# Fitting an antibody to an acidic ferredoxin surface

How does an antibody hold a surface crowded with carboxylates? Such groups are comfortable in water, and covering them carries a cost that the interface must repay. That was the problem posed by the biphenyl dioxygenase ferredoxin subunit from Actinomycetaceae, where aspartates and glutamates lay beside a tyrosine and a short nonpolar loop.

The target sequence: MPEYFACTVDEVAPGDVHAVGIDIPGKPLPLAVALVHAETGNWFAVDNRCSHGRFKLAEGYVDGETLECTRHGSAFDLHTGQPLNPPASAPVKTYQVRVDGDDVYITVN

The starting antibody Fv: VH: EVQLVQSGAEVKKPGSSVKVSCKASGYTLGGLRIHWVRQAPGQGLEWIGEIFLFLGRAKYNQKFKDRATLTVDKSTSTAYMELSSLRSEDTAVYYCARLPFGKITEGLRVWGQGTLVTVSS VL: DIQMTQSPSSVSASVGDRVTITCKASQSIFSWFAWYQQKPGKSPKLLIYKAGNLASGVPSRFSDSGSGTDFTLTISSLQPEDFATYFCQQSWLAPWTFGGGTKVEIK

Co-folded model of the target and the binder:
Amino acid sequence: MPEYFACTVDEVAPGDVHAVGIDIPGKPLPLAVALVHAETGNWFAVDNRCSHGRFKLAEGYVDGETLECTRHGSAFDLHTGQPLNPPASAPVKTYQVRVDGDDVYITVN
Amino acid sequence: EVQLVQSGAEVKKPGSSVKVSCKASGYTLGGLRIHWVRQAPGQGLEWIGEIFLFLGRAKYNQKFKDRATLTVDKSTSTAYMELSSLRSEDTAVYYCARLPFGKITEGLRVWGQGTLVTVSS
Amino acid sequence: DIQMTQSPSSVSASVGDRVTITCKASQSIFSWFAWYQQKPGKSPKLLIYKAGNLASGVPSRFSDSGSGTDFTLTISSLQPEDFATYFCQQSWLAPWTFGGGTKVEIK
Repeated sequence: MPEYFACTVDEVAPGDVHAVGIDIPGKPLPLAVALVHAETGNWFAVDNRCSHGRFKLAEGYVDGETLECTRHGSAFDLHTGQPLNPPASAPVKTYQVRVDGDDVYITVN
Repeated sequence: EVQLVQSGAEVKKPGSSVKVSCKASGYTLGGLRIHWVRQAPGQGLEWIGEIFLFLGRAKYNQKFKDRATLTVDKSTSTAYMELSSLRSEDTAVYYCARLPFGKITEGLRVWGQGTLVTVSS
Repeated sequence: DIQMTQSPSSVSASVGDRVTITCKASQSIFSWFAWYQQKPGKSPKLLIYKAGNLASGVPSRFSDSGSGTDFTLTISSLQPEDFATYFCQQSWLAPWTFGGGTKVEIK
């Protein structure tokens, strides 16, 4: 599975989420990713769309290792993408994250 | 733009509690975060914590975790900060403040007017 | 916690002077910092956020420089309304912390 450079570690503060676009060779549009730097020090990447609607998860609220959609209040477990409360009922897609020095990479399946 | 209006000044005895309110007006979307910051007379600013207005999830400065409680009333768009076991060094102006809507990186742009809490024996 | 060490604690200056205030973080905060102005009896007012972004309505005589641990606020030509206390603040790591303040006074 190919890895893609997403950002440097200083672009997302601990407890914060940031939208990144990943250019995939052969695709017409960048992959929209919500990249999370948890206060725990762990990094997570999920699809930037809330699974129950068109809202962007990068506008959400990070709490521990969960990410909450601000429009409807559904939270997602960042390890699994599983919704933790209604109205969301389907998981969001997750991507593996690797930090190498100051660089953050994601693996796109 | 969202305005933040706080409750009035309080005079408290040591060992008691105080609860300061912060009403958000003009707000139309979820996800508003309210930060609480205090300032003792002639001193700098000290971050107490933050609360997500519509979910009631709070994060605290560890210094205050045992004495501070942040809550919300969603029906009135009002955040509350309660500080228990008051001491004279808790005498300060308590502010609520927020980030610009949807722009977590932009600093604390909107501040309430402040609430003076005086703790005296 | 990240300590923000601000200096000087006060400065006496005249209208038209160039004023420089420094702030040092105890560890790298990259560009995750802000500057606030506070006048007596008033709430703090945001001046600058995240490396050189002037808040709306802030005059261009205010500027900042630095990254990592060392940061500077500059007022290029001090005006009568600029006599106030200034605070730096880091937003890299909770708890958010502020510098001790710099009081800019009329000479």

All structures and binding changes here were computed predictions, not measurements. Residues are numbered sequentially along each chain, without an antibody numbering scheme.

## 1. Heavy-chain I104N

With heavy-chain I104N, predicted binding improved over the start, and the variant became the working design. In CDR-H3, isoleucine had rested against target D16, whereas asparagine only grazed it. The gain probably came from removing a greasy group from beside a charge.

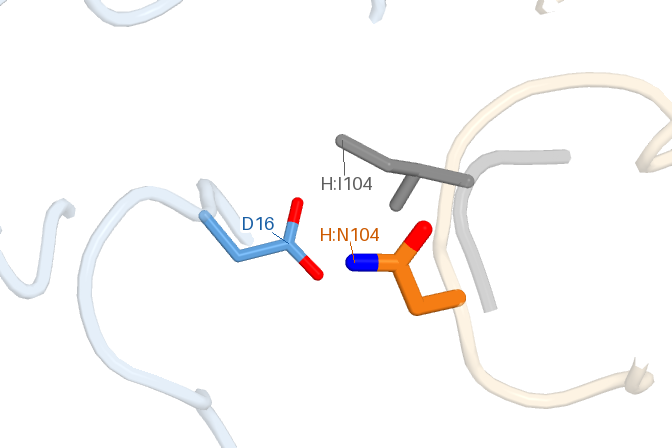
Heavy-chain I104N beside target D16, with the old side chain gray, the new one orange and the target blue. Only one of the repeated predictions is pictured each time, with dashes for its possible hydrogen bonds; some don't hold up in repeat predictions, and the text doesn't count them.

## 2. Light-chain F30Y

I'd call light-chain F30Y neutral for predicted binding, and it was not kept. Either ring at this CDR-L1 position lay against target D10, so the hydroxyl apparently added little.

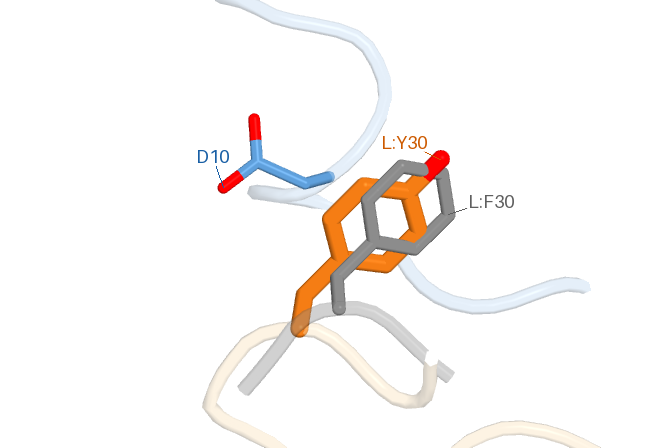
Light-chain F30Y beside target D10.

## 3. Light-chain F30S and W92Y

Light-chain F30S with W92Y seemed strongly unfavorable to predicted binding. The phenylalanine had covered target D10, while the CDR-L3 tryptophan had spanned target D10, V12, A13 and P14. With both shrunk, the antibody could not be placed reliably, and neither edit could be blamed alone.

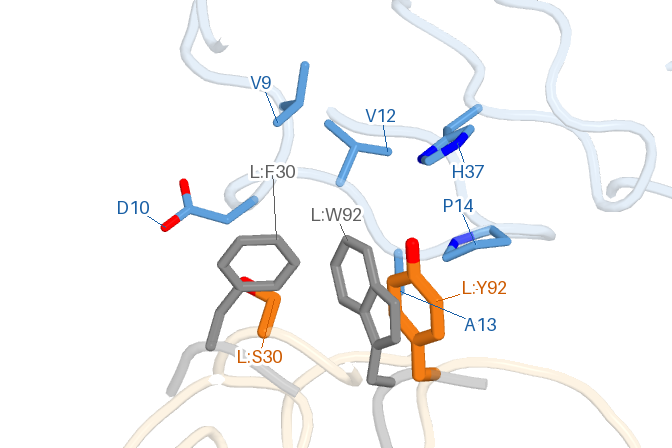
Light-chain F30S and W92Y near target D10, V12, A13 and P14.

## 4. Light-chain F30L and W92Y

With light-chain F30L and W92Y in place, the binder was predicted to fall far short of the working design. Again no dependable arrangement emerged. Keeping a hydrophobic side chain at the position facing target D10 did not suffice in this pairing.

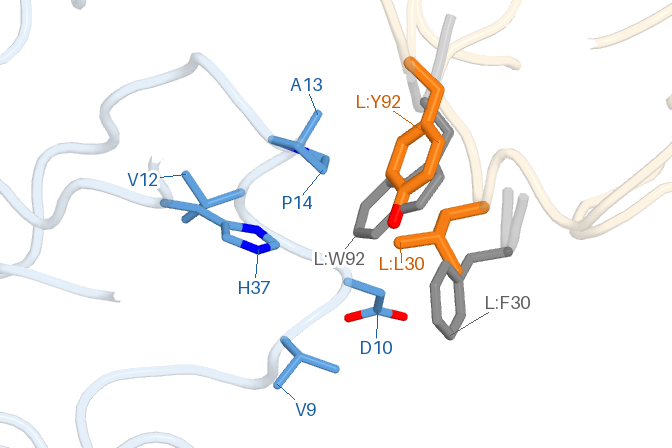
Light-chain F30L and W92Y near target D10, P14 and H37.

## 5. Light-chain F30N and L93V

Light-chain F30N with L93V weakened predicted binding. Asparagine still met target D10, and light-chain S31 and K50 gained polar contacts with it. But valine lost leucine's contact with target P14, light-chain W92 left target V12, and heavy-chain R33 lost its hydrogen bond to the target G60 backbone. Those losses presumably outweighed the gains.

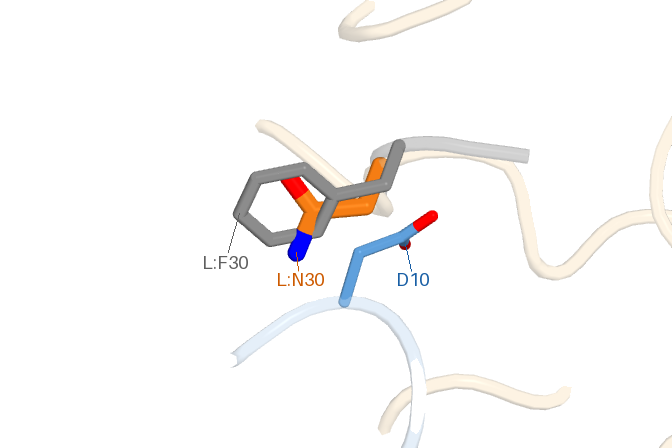
Light-chain F30N beside target D10.

## 6. Light-chain W32D

I'd call light-chain W32D a loser by a wide margin in predicted binding. This CDR-L1 tryptophan had hydrogen-bonded to the backbone of target D10 and covered target V12 and A13. The variant's placement was uncertain, but aspartate plausibly sacrificed both roles while bringing negative charge toward an acidic patch.

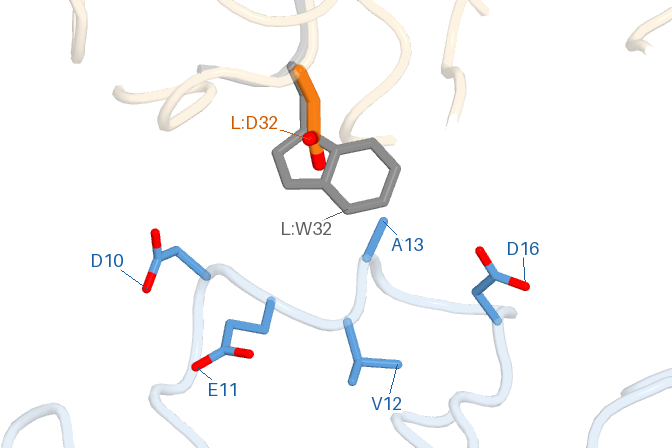
Light-chain W32D, laid onto the earlier pose, near target D10, V12 and A13.

## 7. Heavy-chain L55K and light-chain F30R

Heavy-chain L55K with light-chain F30R seemed inconsequential for predicted binding and was not kept. In CDR-H2, lysine retained leucine's contact with target E68 but exchanged target Y61 for G73. Arginine still lay against target D10 and added a salt bridge to target D102. Packing lost elsewhere may have offset that attraction.

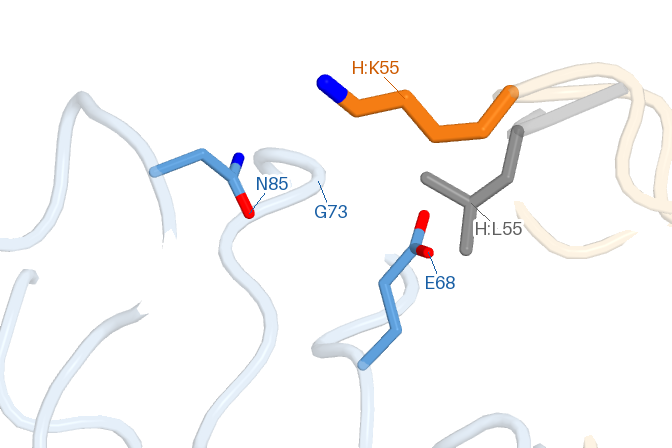
Heavy-chain L55K near target E68 and G73, with the old binder laid onto the new pose.

## 8. Heavy-chain L55E and R57L

With heavy-chain L55E and R57L, the binder underperformed the working design in the prediction. The new leucine preserved arginine's packing against target Y61 and E68, but could not replace its salt bridge to E68. Meanwhile, glutamate put a like charge near that same carboxylate. Electrostatics was the likely culprit.

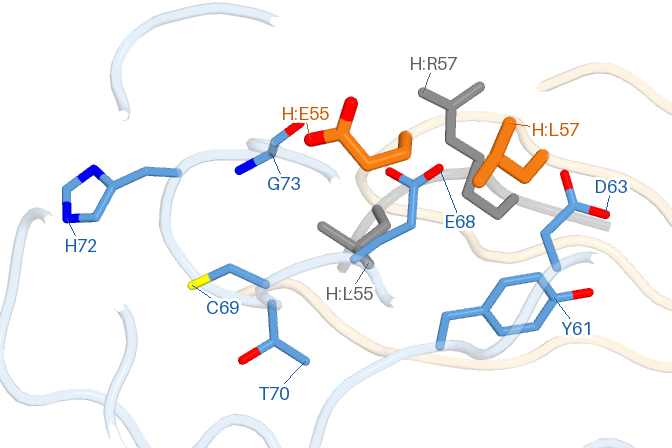
Heavy-chain L55E and R57L near target Y61, E68 and G73.

## 9. Light-chain F30S

Alone, light-chain F30S greatly weakened predicted binding. Serine hydrogen-bonded to target D10 where phenylalanine had packed, and light-chain W92 lost touch with target V12. That second loss had also occurred in neutral variants, those carrying tyrosine or arginine here, so missing bulk over target D10 seemed the better explanation.

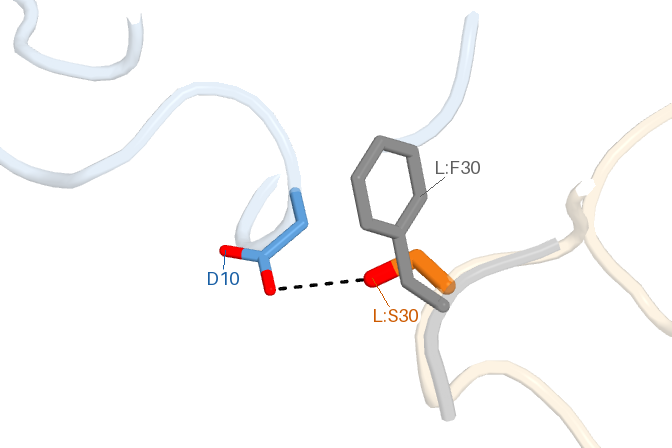
Light-chain F30S beside target D10.

## 10. Heavy-chain N104I and light-chain W92Y

I'd call heavy-chain N104I with light-chain W92Y a severe loser for predicted binding. One edit restored the isoleucine that had pressed on target D16, and the other shrank the ring covering target D10 and V12 through P14. Both may have hurt, though no trustworthy structure showed how.

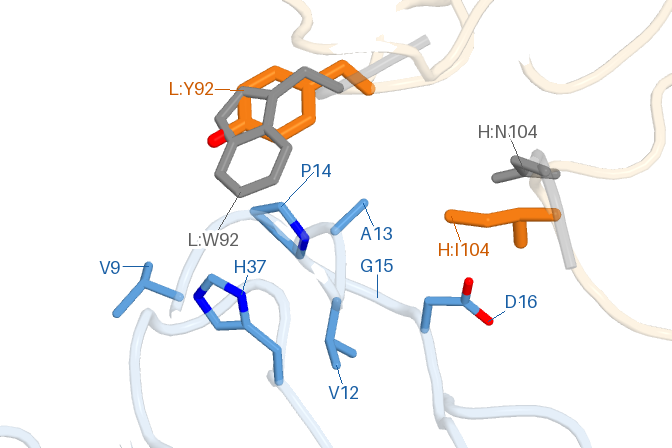
Heavy-chain N104I and light-chain W92Y near target A13, P14 and D16.

## 11. Heavy-chain K59D and light-chain F30Y

Heavy-chain K59D with light-chain F30Y appeared highly unfavorable to modelled binding. The CDR-H2 lysine had formed a salt bridge with target E39, leaned on target Y61 and hydrogen-bonded to the target V62 backbone. The new complex was too uncertain to read, but since light-chain F30Y alone had been neutral, suspicion fell on the charge reversal.

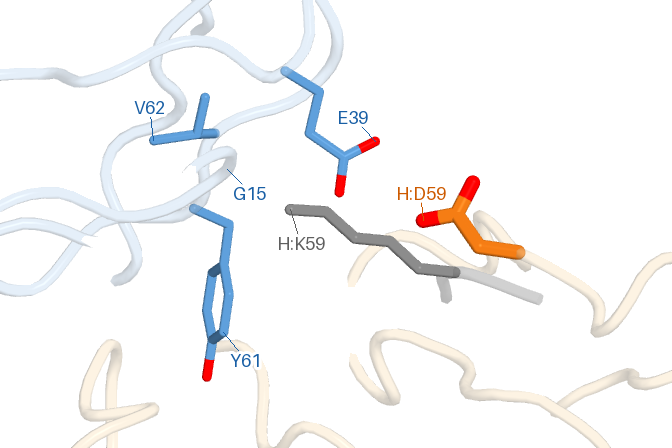
Heavy-chain K59D near target E39, Y61 and V62.

## 12. Heavy-chain F54E and light-chain S91Y

With heavy-chain F54E and light-chain S91Y, the binder was predicted to outperform the working design, and both edits were carried forward. In CDR-H2, phenylalanine had touched target T70 and R71, while glutamate kept only T70. In CDR-L3, serine had brushed target A13, while tyrosine found no lasting partner. These contacts did not explain the gain.

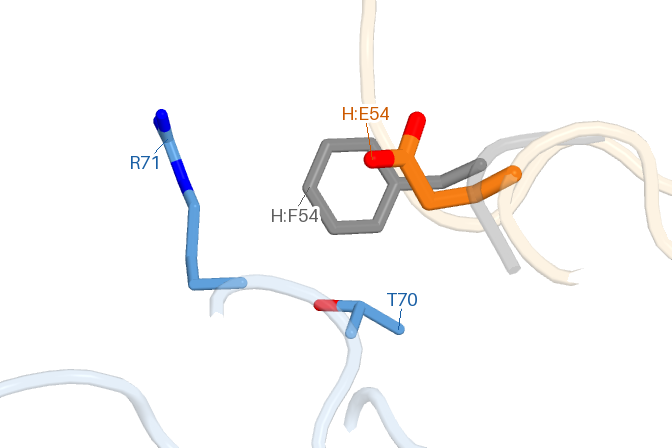
Heavy-chain F54E beside target T70 and R71.

## 13. Heavy-chain F52I and light-chain W92D

Heavy-chain F52I with light-chain W92D sharply weakened predicted binding. The CDR-H2 phenylalanine had rested on target Y61 and T70, and the tryptophan on target D10, V12, A13, P14 and H37. No reliable placement remained, perhaps because both patches lost a ring and one also faced a new acid.

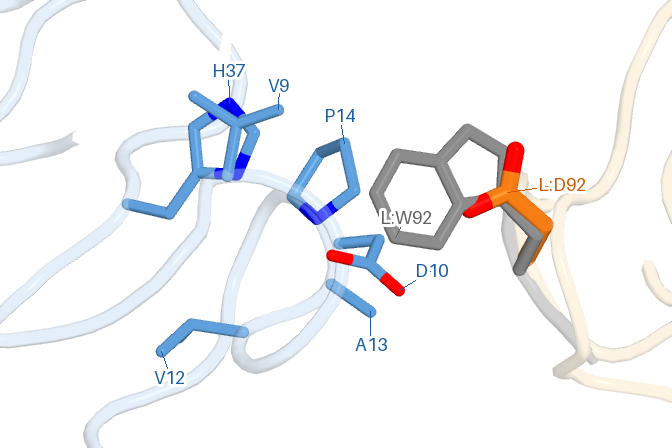
Light-chain W92D, laid onto the earlier pose, near target D10, P14 and H37.

## 14. Light-chain W32Y and W92Y

I'd call light-chain W32Y with W92Y a major loser for computed binding. Light-chain Y32 hydrogen-bonded to the target backbone at V9, V12 and A13 instead of D10. However, light-chain Y92 retained only target P14, and heavy-chain R33 released target G60. The new hydrogen bonds apparently could not compensate.

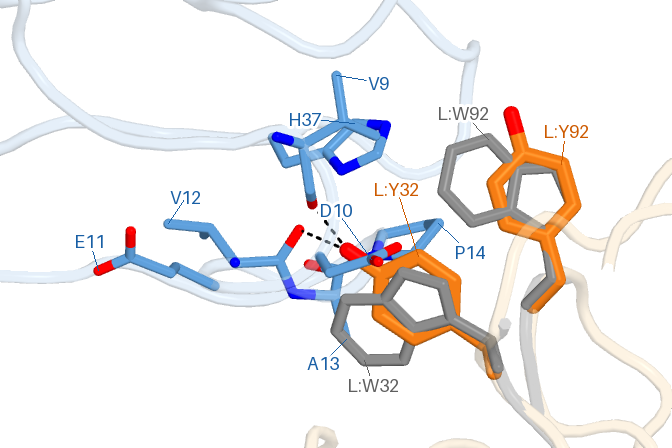
Light-chain W32Y and W92Y near target V9 through P14, with the old binder laid onto the new pose.

## 15. Heavy-chain N104H

Heavy-chain N104H seemed to make no difference to predicted binding, so asparagine stayed. By now, asparagine hydrogen-bonded to target D16, whereas histidine merely skimmed target A13 and D16. Polarity here probably mattered more than that particular bond.

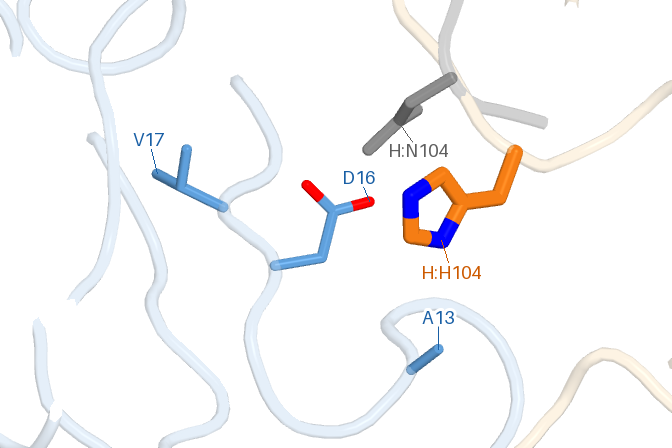
Heavy-chain N104H near target A13 and D16.

## 16. Light-chain W92Y and A94R

With light-chain W92Y and A94R, the binder was predicted to beat the working design, and both edits were kept. Tyrosine covered only target A13 and P14, less than tryptophan had. But where alanine had lacked a stable contact, arginine formed a salt bridge with target D16 and a hydrogen bond to the target P14 backbone. Light-chain F30 also reached target V9, and light-chain S31 hydrogen-bonded to target D10. Arginine plausibly paid for the smaller ring, although neither edit was isolated.

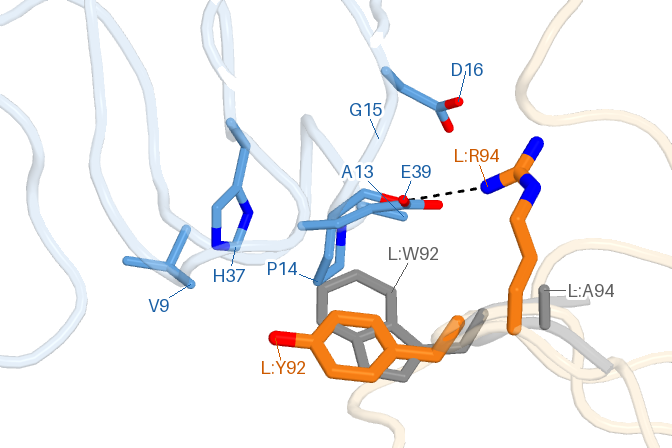
Light-chain W92Y and A94R near target A13, P14 and D16.

## What the predictions favored

The best design carried heavy-chain F54E and I104N with light-chain S91Y, W92Y and A94R. Its predicted binding ranked far above the start, and its interface was modelled with confidence.

Its sequence: VH: EVQLVQSGAEVKKPGSSVKVSCKASGYTLGGLRIHWVRQAPGQGLEWIGEIFLELGRAKYNQKFKDRATLTVDKSTSTAYMELSSLRSEDTAVYYCARLPFGKNTEGLRVWGQGTLVTVSS VL: DIQMTQSPSSVSASVGDRVTITCKASQSIFSWFAWYQQKPGKSPKLLIYKAGNLASGVPSRFSDSGSGTDFTLTISSLQPEDFATYFCQQYYLRPWTFGGGTKVEIK

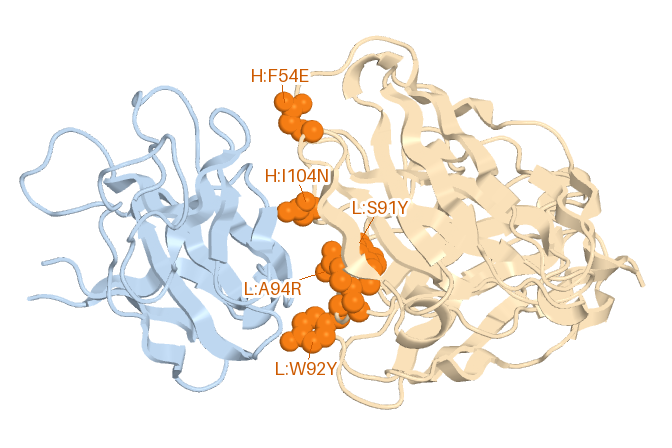
The final complex, with the target pale blue, the binder pale orange and side chains that differ from the start as orange spheres.

So what did this target want? On the light chain, the predictions favored a large side chain at 30 over target D10, tryptophan at 32 against target V12 and A13, and probably leucine at 93 on target P14. They favored an aromatic at light-chain 92, where tyrosine succeeded only in the design with light-chain R94 reaching target D16.

On the heavy chain, they favored keeping F52 against target Y61 and T70, with positive charges at 57 and 59 facing target E68 and E39, respectively. Beside target D16, a polar residue at heavy-chain 104 fared better than isoleucine.

The predictions argued against trading broad packing for a small hydrogen-bonding group. They also disfavored variants with acids at light-chain 32 or 92 or heavy-chain 55 or 59, though most of that evidence came from paired edits. The one added acid that stayed, heavy-chain E54, rested against an uncharged target residue, T70.